The starting design is a 70-residue minibinder that lays its first strand alongside a strand of the bacterial protein YebG and rests its first helix against the same region.

Target sequence: MAVIVKYVVVRDGVEKMTFTTKKEADAYDKMLDIAENLNGFIGASGLELSDETLEGLSMYLAENRDQVSAILKGASPRPKAEEPAVEAPEKPAKKAASAKTPRATKKKA

Starting binder: SFREYVRKAIAAAEREFPDPGIRPRLLALAEGDGRVFAFVELRDDRGRYSSVLFEFIDGEFRLLERRDAN

The predicted pose of the binder on its target:
């Protein structure tokens, strides 16, 4: 007897995304919660942002929250502003610009 | 439809668990053998949760089972 299961993430009574695993659905759900909180926080900034820009920025920060947290603690963003010649010797280039891409969950987890 | 199932599952969960300290979250829909089920997580403000199961019967989701956090 076959059973088809869809894990869902819902906002405002509307399905936003479905997944085949609970882990993926939980991760997406948490990311949306963070984006919604950032939307409210940035919206209170007094900056004049269109709704589209505010939403896009909130999503970007939520998707990259590990890097954002590092930046807030005083770390420099990694992937870039490296000058091609002289500063290249500074070896801290670790990469992962928006590195939340642990798509393969079977690494150690 | 899938969208209609989603809407009705959320409504049923909110109706069955109206306490404002309980936040129902539709986790999954399952369909097999002509039956449709909704899996709902209930979370409180302290991070405790339980799972409940609904079945779609006569046009509505009805609570079948409550699985307590044990």
């Amino acid at each position: 007897m076959a059973v088809i299961v869809k894990y869902v993430v819902v906002r405002d009574g509307v399905e936003k995304m479905t997944f085949t695993t609970k882990k993926e659905a939980d991760a997406y759900d948490k990311m949306l919660d963070i984006a919604e909180n950032l939307n409210g926080f940035i919206g209170a900034s007094g900056l004049e942002l269109s709704d589209e820009t505010l939403e896009g920025l909130s999503m970007y920060l939520a998707e990259n929250r590990d890097q954002v947290s590092a930046i807030l603690k005083g770390a420099s963003p990694r992937p870039k502003a490296e000058e091609p010649a002289v500063e290249a010797p500074e070896k801290p280039a670790k990469k992962a610009a928006s590195a939340k891409t642990p798509r393969a969950t079977k690494k150690k987890a | 439809s899938f969208r209609e199932y989603v809407r009705k599952a959320i409504a049923a969960a909110e109706r069955e668990f109206p306490d404002p300290g309980i936040r129902p979250r539709l986790l999954a829909l399952a369909e097999g053998d002509g039956r449709v089920f909704a899996f709902v997580e209930l979370r409180d403000d302290r991070g405790r949760y339980s799972s409940v199961l609904f079945e779609f019967i006569d046009g509505e989701f009805r609570l079948l089972e409550r699985r307590d956090a044990n």

The binder's Leu27, Leu29 and Glu31 form backbone hydrogen bonds with the target's Val8, Lys6 and Ile4, respectively. From the helix, Phe2, Val6 and Ile10 cover a patch that includes the target's Val8 and Val10, while the binder's Arg25 forms salt bridges with the target's Asp26 and Asp29.

Every structure and outcome here comes from computer prediction, with nothing measured at the bench. Each round mutates the best binder so far, called the parent.

Round 1. Is F2K+L27D worth synthesizing, judging by predicted affinity?

Result: No, it is predicted to bind far worse. In the parent, Phe2 lies against the target's Lys6, Val8, Glu15 and Thr18, and Leu27 against its Tyr7 and Lys22. The variant cannot be placed reliably. Charging two hydrophobic contact points is the likely cause, though their shares cannot be separated.

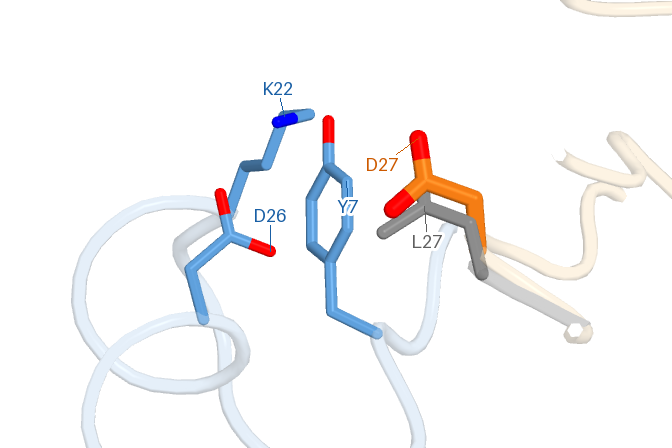
L27D overlaid on the parent's pose near the target's Tyr7, Lys22 and Asp26, with the old side chain gray, the new one orange and target residues blue. Only one of the repeated predictions is pictured each time, with dashes for its possible hydrogen bonds; a bond that most other predictions lack is treated as absent in the text.

Round 2. Does F2Q+L27E improve on the parent?

Result: No, predicted binding declines. The same two contact points become polar, and again no dependable complex emerges. Gln and Glu are probably poor substitutes for a ring and a branched hydrocarbon against these surfaces.

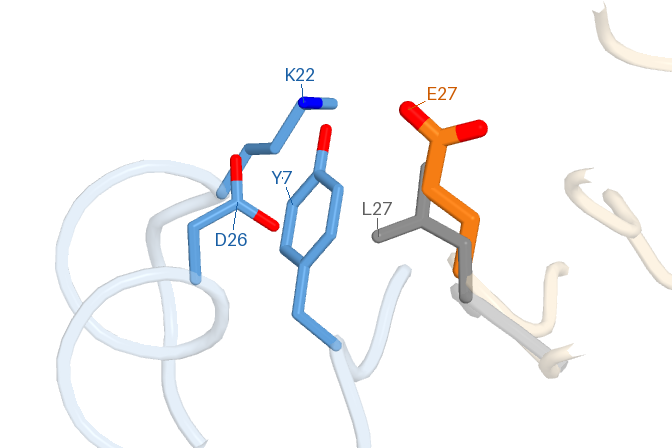
L27E overlaid on the parent's pose near the target's Tyr7, Lys22 and Asp26.

Round 3. How would you characterise the effect of A30D?

Result: Strongly unfavourable, with predicted binding much reduced. The binder's Ala30 sits against the target's Val5, whereas the Asp variant finds no convincing position. A carboxylate would probably lose water beside this nonpolar side chain and gain no partner in return.

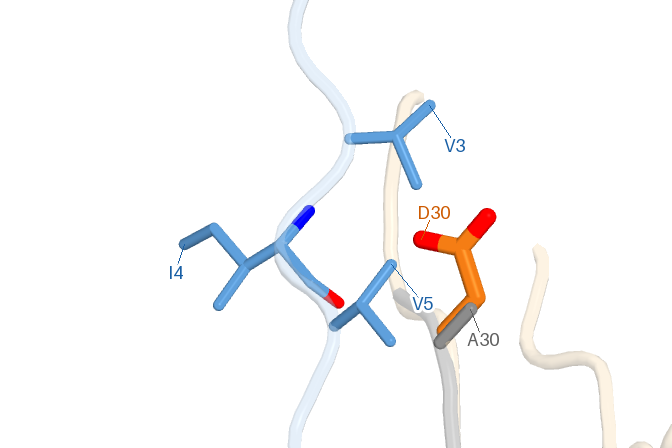
A30D overlaid on the parent's pose beside the target's Val3, Ile4 and Val5.

Round 4. Suppose D33N is introduced. What happens to predicted binding?

Result: Probably little change. The binder's Asp33, in a loop, grazes the target's Met1 and Ala2, and Asn settles against Met1. The charge seems unimportant at this fringe, and the parent stays.

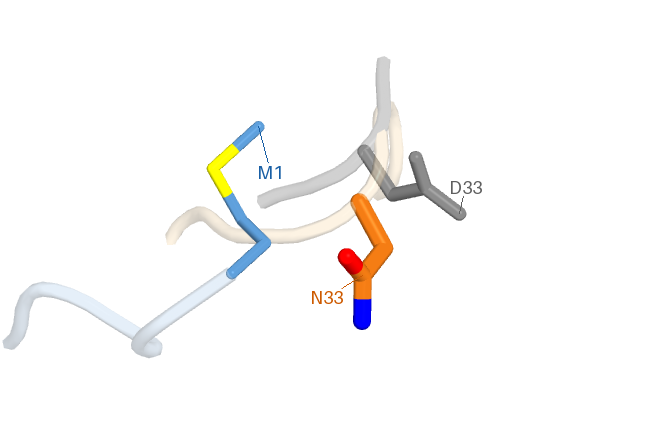
D33N beside the target's Met1.

Round 5. Is F2K+L29M positive, negative or null for predicted affinity?

Result: Most likely strongly negative. The mutations remove the Phe2 ring and alter the residue that pairs with the target's Lys6, leaving the binding mode uncertain. Met can make the same backbone bond as Leu, so suspicion falls on Lys2, although neither is tested alone.

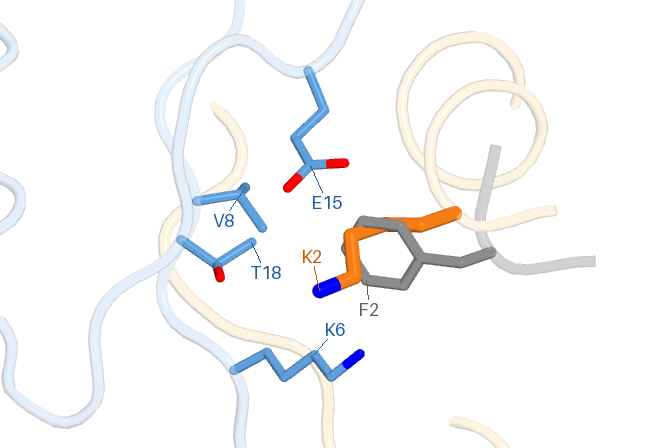
F2K overlaid on the parent's pose among the target's Lys6, Val8, Glu15 and Thr18.

Round 6. Is L29I worth making, going by computed affinity?

Result: Yes, it is predicted to bind better. Ile29 keeps Leu's backbone hydrogen bond to the target's Lys6, so the contacts do not explain the gain. Ile branches close to the backbone and favours strands, which may steady the pairing. L29I is carried forward.

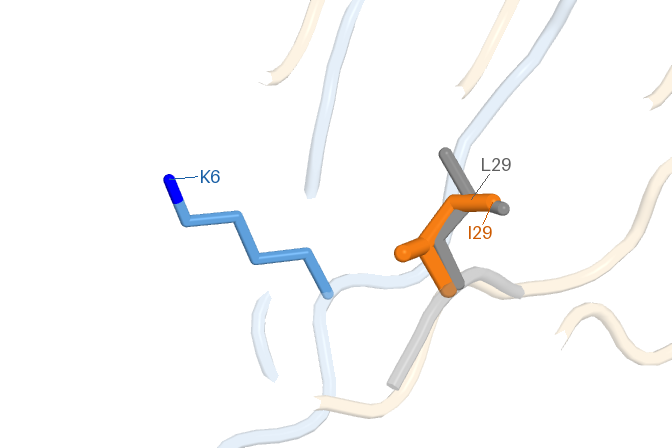
L29I opposite the target's Lys6.

Round 7. Is F2R predicted to bind better than the new parent?

Result: No, predicted binding falls steeply. This isolates the binder's position 2, and losing Phe is enough to leave the complex without a trustworthy arrangement. Arg might reach the target's Glu15, but it probably covers Val8 poorly and brings positive charge near Lys6.

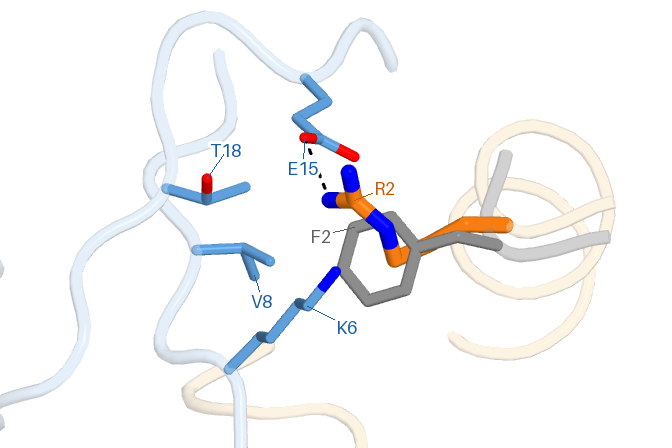
F2R with the target's Lys6, Val8, Glu15 and Thr18.

Round 8. What is the effect of A30P?

Result: Very unfavourable, according to the prediction. In this parent, Ala30 only brushes the target's Val3, Ile4 and Val5, yet the Pro variant has no reliable placement. Pro lacks a backbone NH and probably distorts the strand between the bonds made by Ile29 and Glu31.

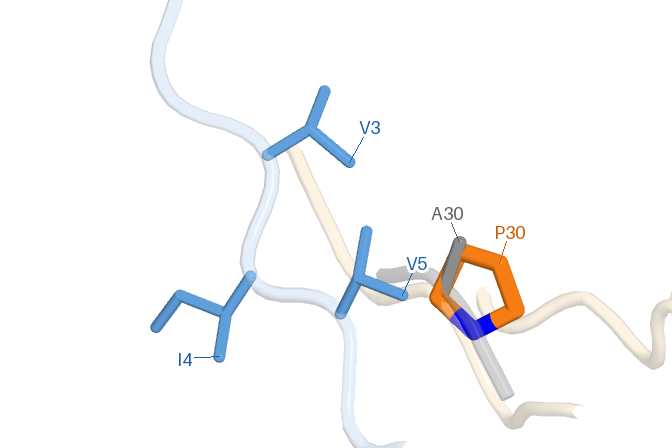
A30P beside the target's Val3, Ile4 and Val5.

Round 9. What would L26V+A30G do to modelled binding?

Result: It is expected to weaken it greatly. The binder's Leu26 rests on the target's Val8 and Ala30 skims Val3 to Val5, but the variant cannot be positioned with confidence. Val shortens one side chain and Gly may loosen the strand; either could be responsible.

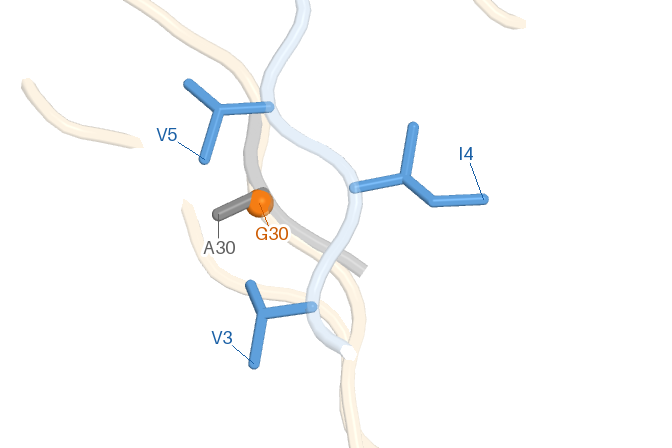
A30G overlaid on the parent's pose beside the target's Val3, Ile4 and Val5.

Round 10. How does R25K+L27E rate for predicted affinity?

Result: Strongly negative, most likely. The parent's Arg25 forms a salt bridge with the target's Asp26 and touches Asp29, while Leu27 meets Tyr7 and Lys22. The variant's placement is unresolved. Lys preserves the positive charge, making Glu27 the likelier problem, though the pair cannot prove it.

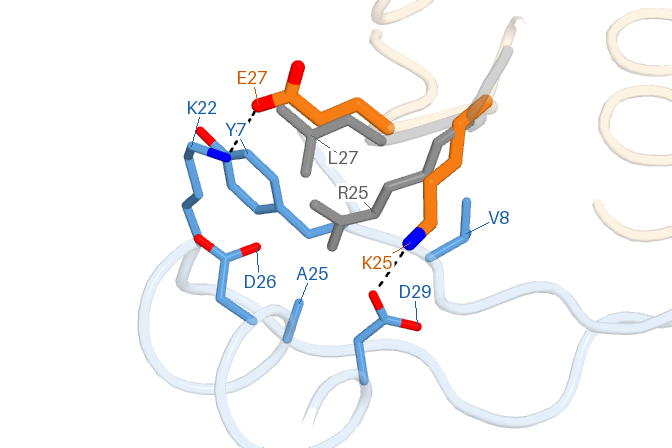
R25K+L27E with the target's Tyr7, Val8, Lys22, Ala25, Asp26 and Asp29.

Round 11. Is L26W worth synthesizing?

Result: Yes, it is predicted to bind more tightly. Where Leu26 touches the target's Val8, Trp26 reaches its Tyr7 and Lys22. The binder's Val6 gains contact with the target's Val8 and Glu15, as Phe2 leaves Glu15. The binder's Arg25 gives up the target's Asp26 and Asp29 but gains a backbone hydrogen bond to Val10. The broad ring and longer strand pairing plausibly outweigh the losses. L26W joins L29I in the parent.

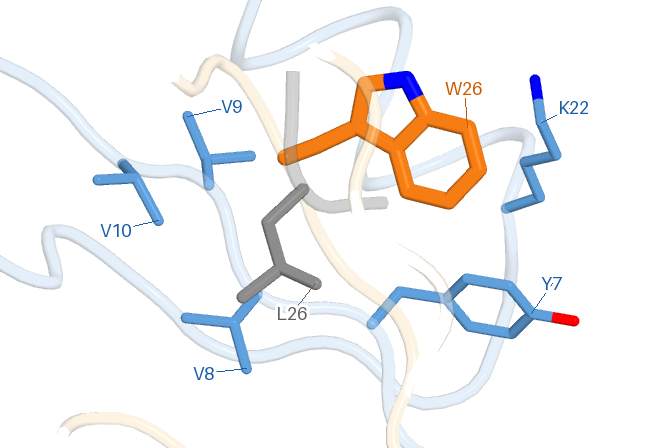
L26W near the target's Tyr7, Val8, Val9, Val10 and Lys22.

Round 12. Does E14M+I29K improve computed binding over this parent?

Result: No, a large decline is predicted. Lys29 retains the backbone bond to the target's Lys6, but Met14 loses Glu's faint contact with the target's Gly13. The binder's Ile10 also leaves Gly13, and Leu27 leaves the target's Val10. Lys may suit the strand less well than Ile or repel Lys6, but Met14 could share the blame.

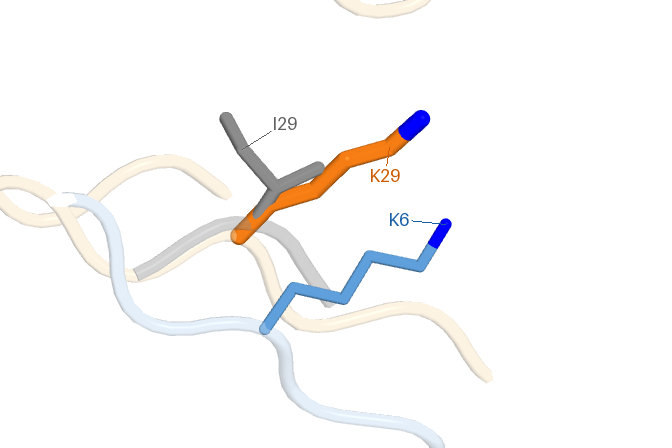
I29K opposite the target's Lys6.

Round 13. How would you characterise G32S?

Result: Unfavourable, as predicted binding suffers. Gly32, at the end of the binder's strand, lightly touches the target's Ala2 and Val3; Ser touches only Val3. So small a difference explains little. The backbone may need a shape that Gly adopts more easily.

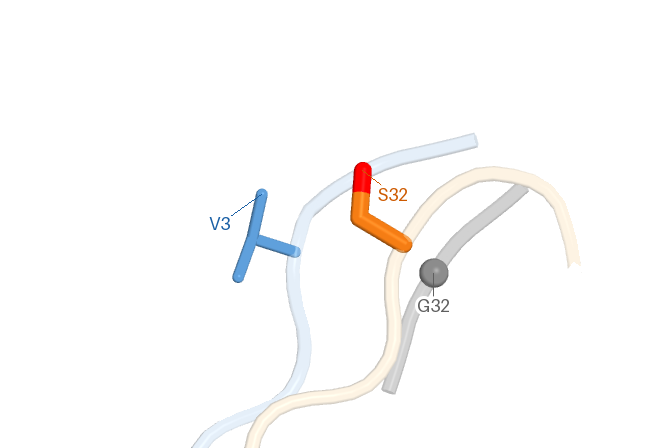
G32S beside the target's Val3, with the parent overlaid on the variant's pose.

Round 14. Suppose G21S is introduced. What follows for modelled binding?

Result: Little change is expected. Neither Gly nor Ser in this binder loop makes lasting contact with the target, which fits the indifference. The parent is kept.

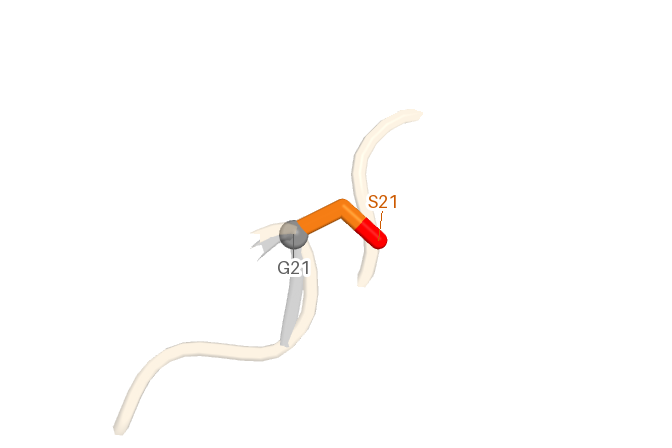
G21S, with no target residue close enough to be drawn.

Round 15. Is L27Q+E31K positive, negative or null for predicted affinity?

Result: Heavily negative, most likely. The parent's Leu27 now lies against the target's Val8 and Val10 and bonds to the Val8 backbone, while Glu31 pairs with Ile4. No credible complex is found for the variant. Polar Gln probably suits the valines poorly, though the charge reversal at 31 may contribute.

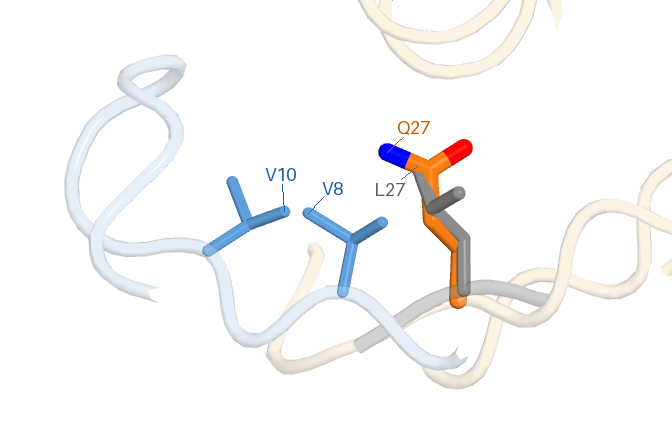
L27Q beside the target's Val8 and Val10.

Round 16. Is E14Q+W26M worth making, judging by predicted affinity?

Result: Yes, it is expected to bind better. The binder's Gln14 grazes the target's Gly13 just as Glu does. Met26 exchanges Trp's contacts with the target's Tyr7 and Lys22 for Val9 and Ala25, and Leu27 loses its packing against Val8. Flexible Met may fit this nonpolar spot well, but removing the charge at 14 could also help. Both mutations are carried forward.

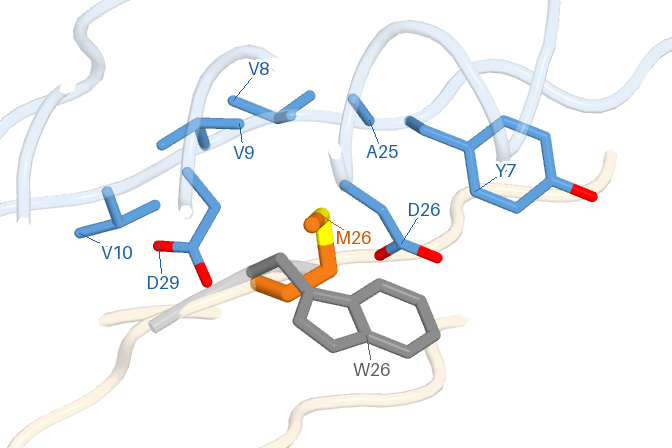
W26M among the target's Tyr7, Val8, Val9, Val10, Ala25, Asp26 and Asp29.

Round 17. Is E31D predicted to bind better than its parent?

Result: No, predicted binding is on a par. Asp31 keeps the backbone hydrogen bond to the target's Ile4, which does not appear to depend on the length of the acidic side chain. Glu31 stays.

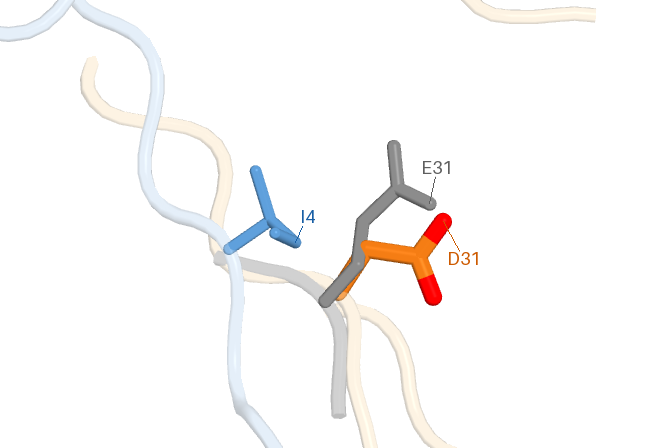
E31D opposite the target's Ile4.

The best design overall carries E14Q+L26M+L29I. It is predicted to bind far better than the start, with a confidently modelled interface.

Final binder: SFREYVRKAIAAAQREFPDPGIRPRMLAIAEGDGRVFAFVELRDDRGRYSSVLFEFIDGEFRLLERRDAN

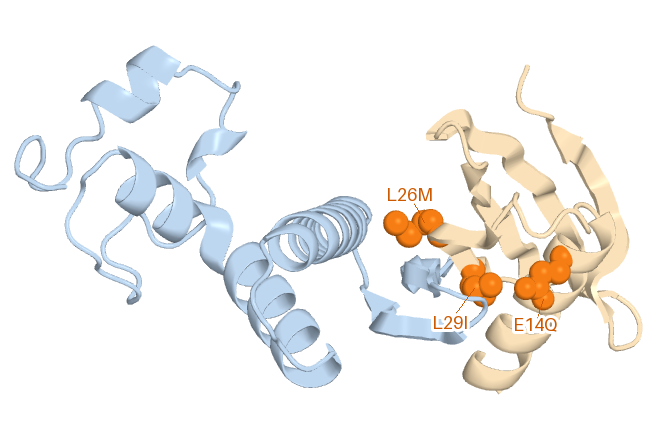
The final complex, with the target pale blue, the binder pale orange and side chains that differ from the start shown as orange spheres.

The predictions favour a binder strand whose positions 25, 27, 29 and 31 pair with the backbone of the target's Val10, Val8, Lys6 and Ile4. Along it, they prefer Ile to Leu at 29 and a sizeable hydrophobic residue at 26, where the best design sets Met against the target's Val9 and Ala25. They also support keeping Leu27 against the target's Val10, although every replacement there comes with a second mutation.

On the helix, they favour aromatic Phe2 over the target's Lys6, Val8 and Thr18. The binder's Val6 and Ile10 extend that nonpolar cover, and its Arg25 and Arg43 meet the target's acidic helix, both at Asp33 and Arg25 also at Asp29; none of these four is tested alone.

The changes to avoid, by these predictions, are charged or polar residues at binder positions 2 and 27, Asp or Pro in place of Ala30, and Ser in place of Gly32. Gly30 and Lys29 are suspect, but appear only in pairs. Modest swaps at binder positions 21, 31 and 33 are expected to make little difference to binding.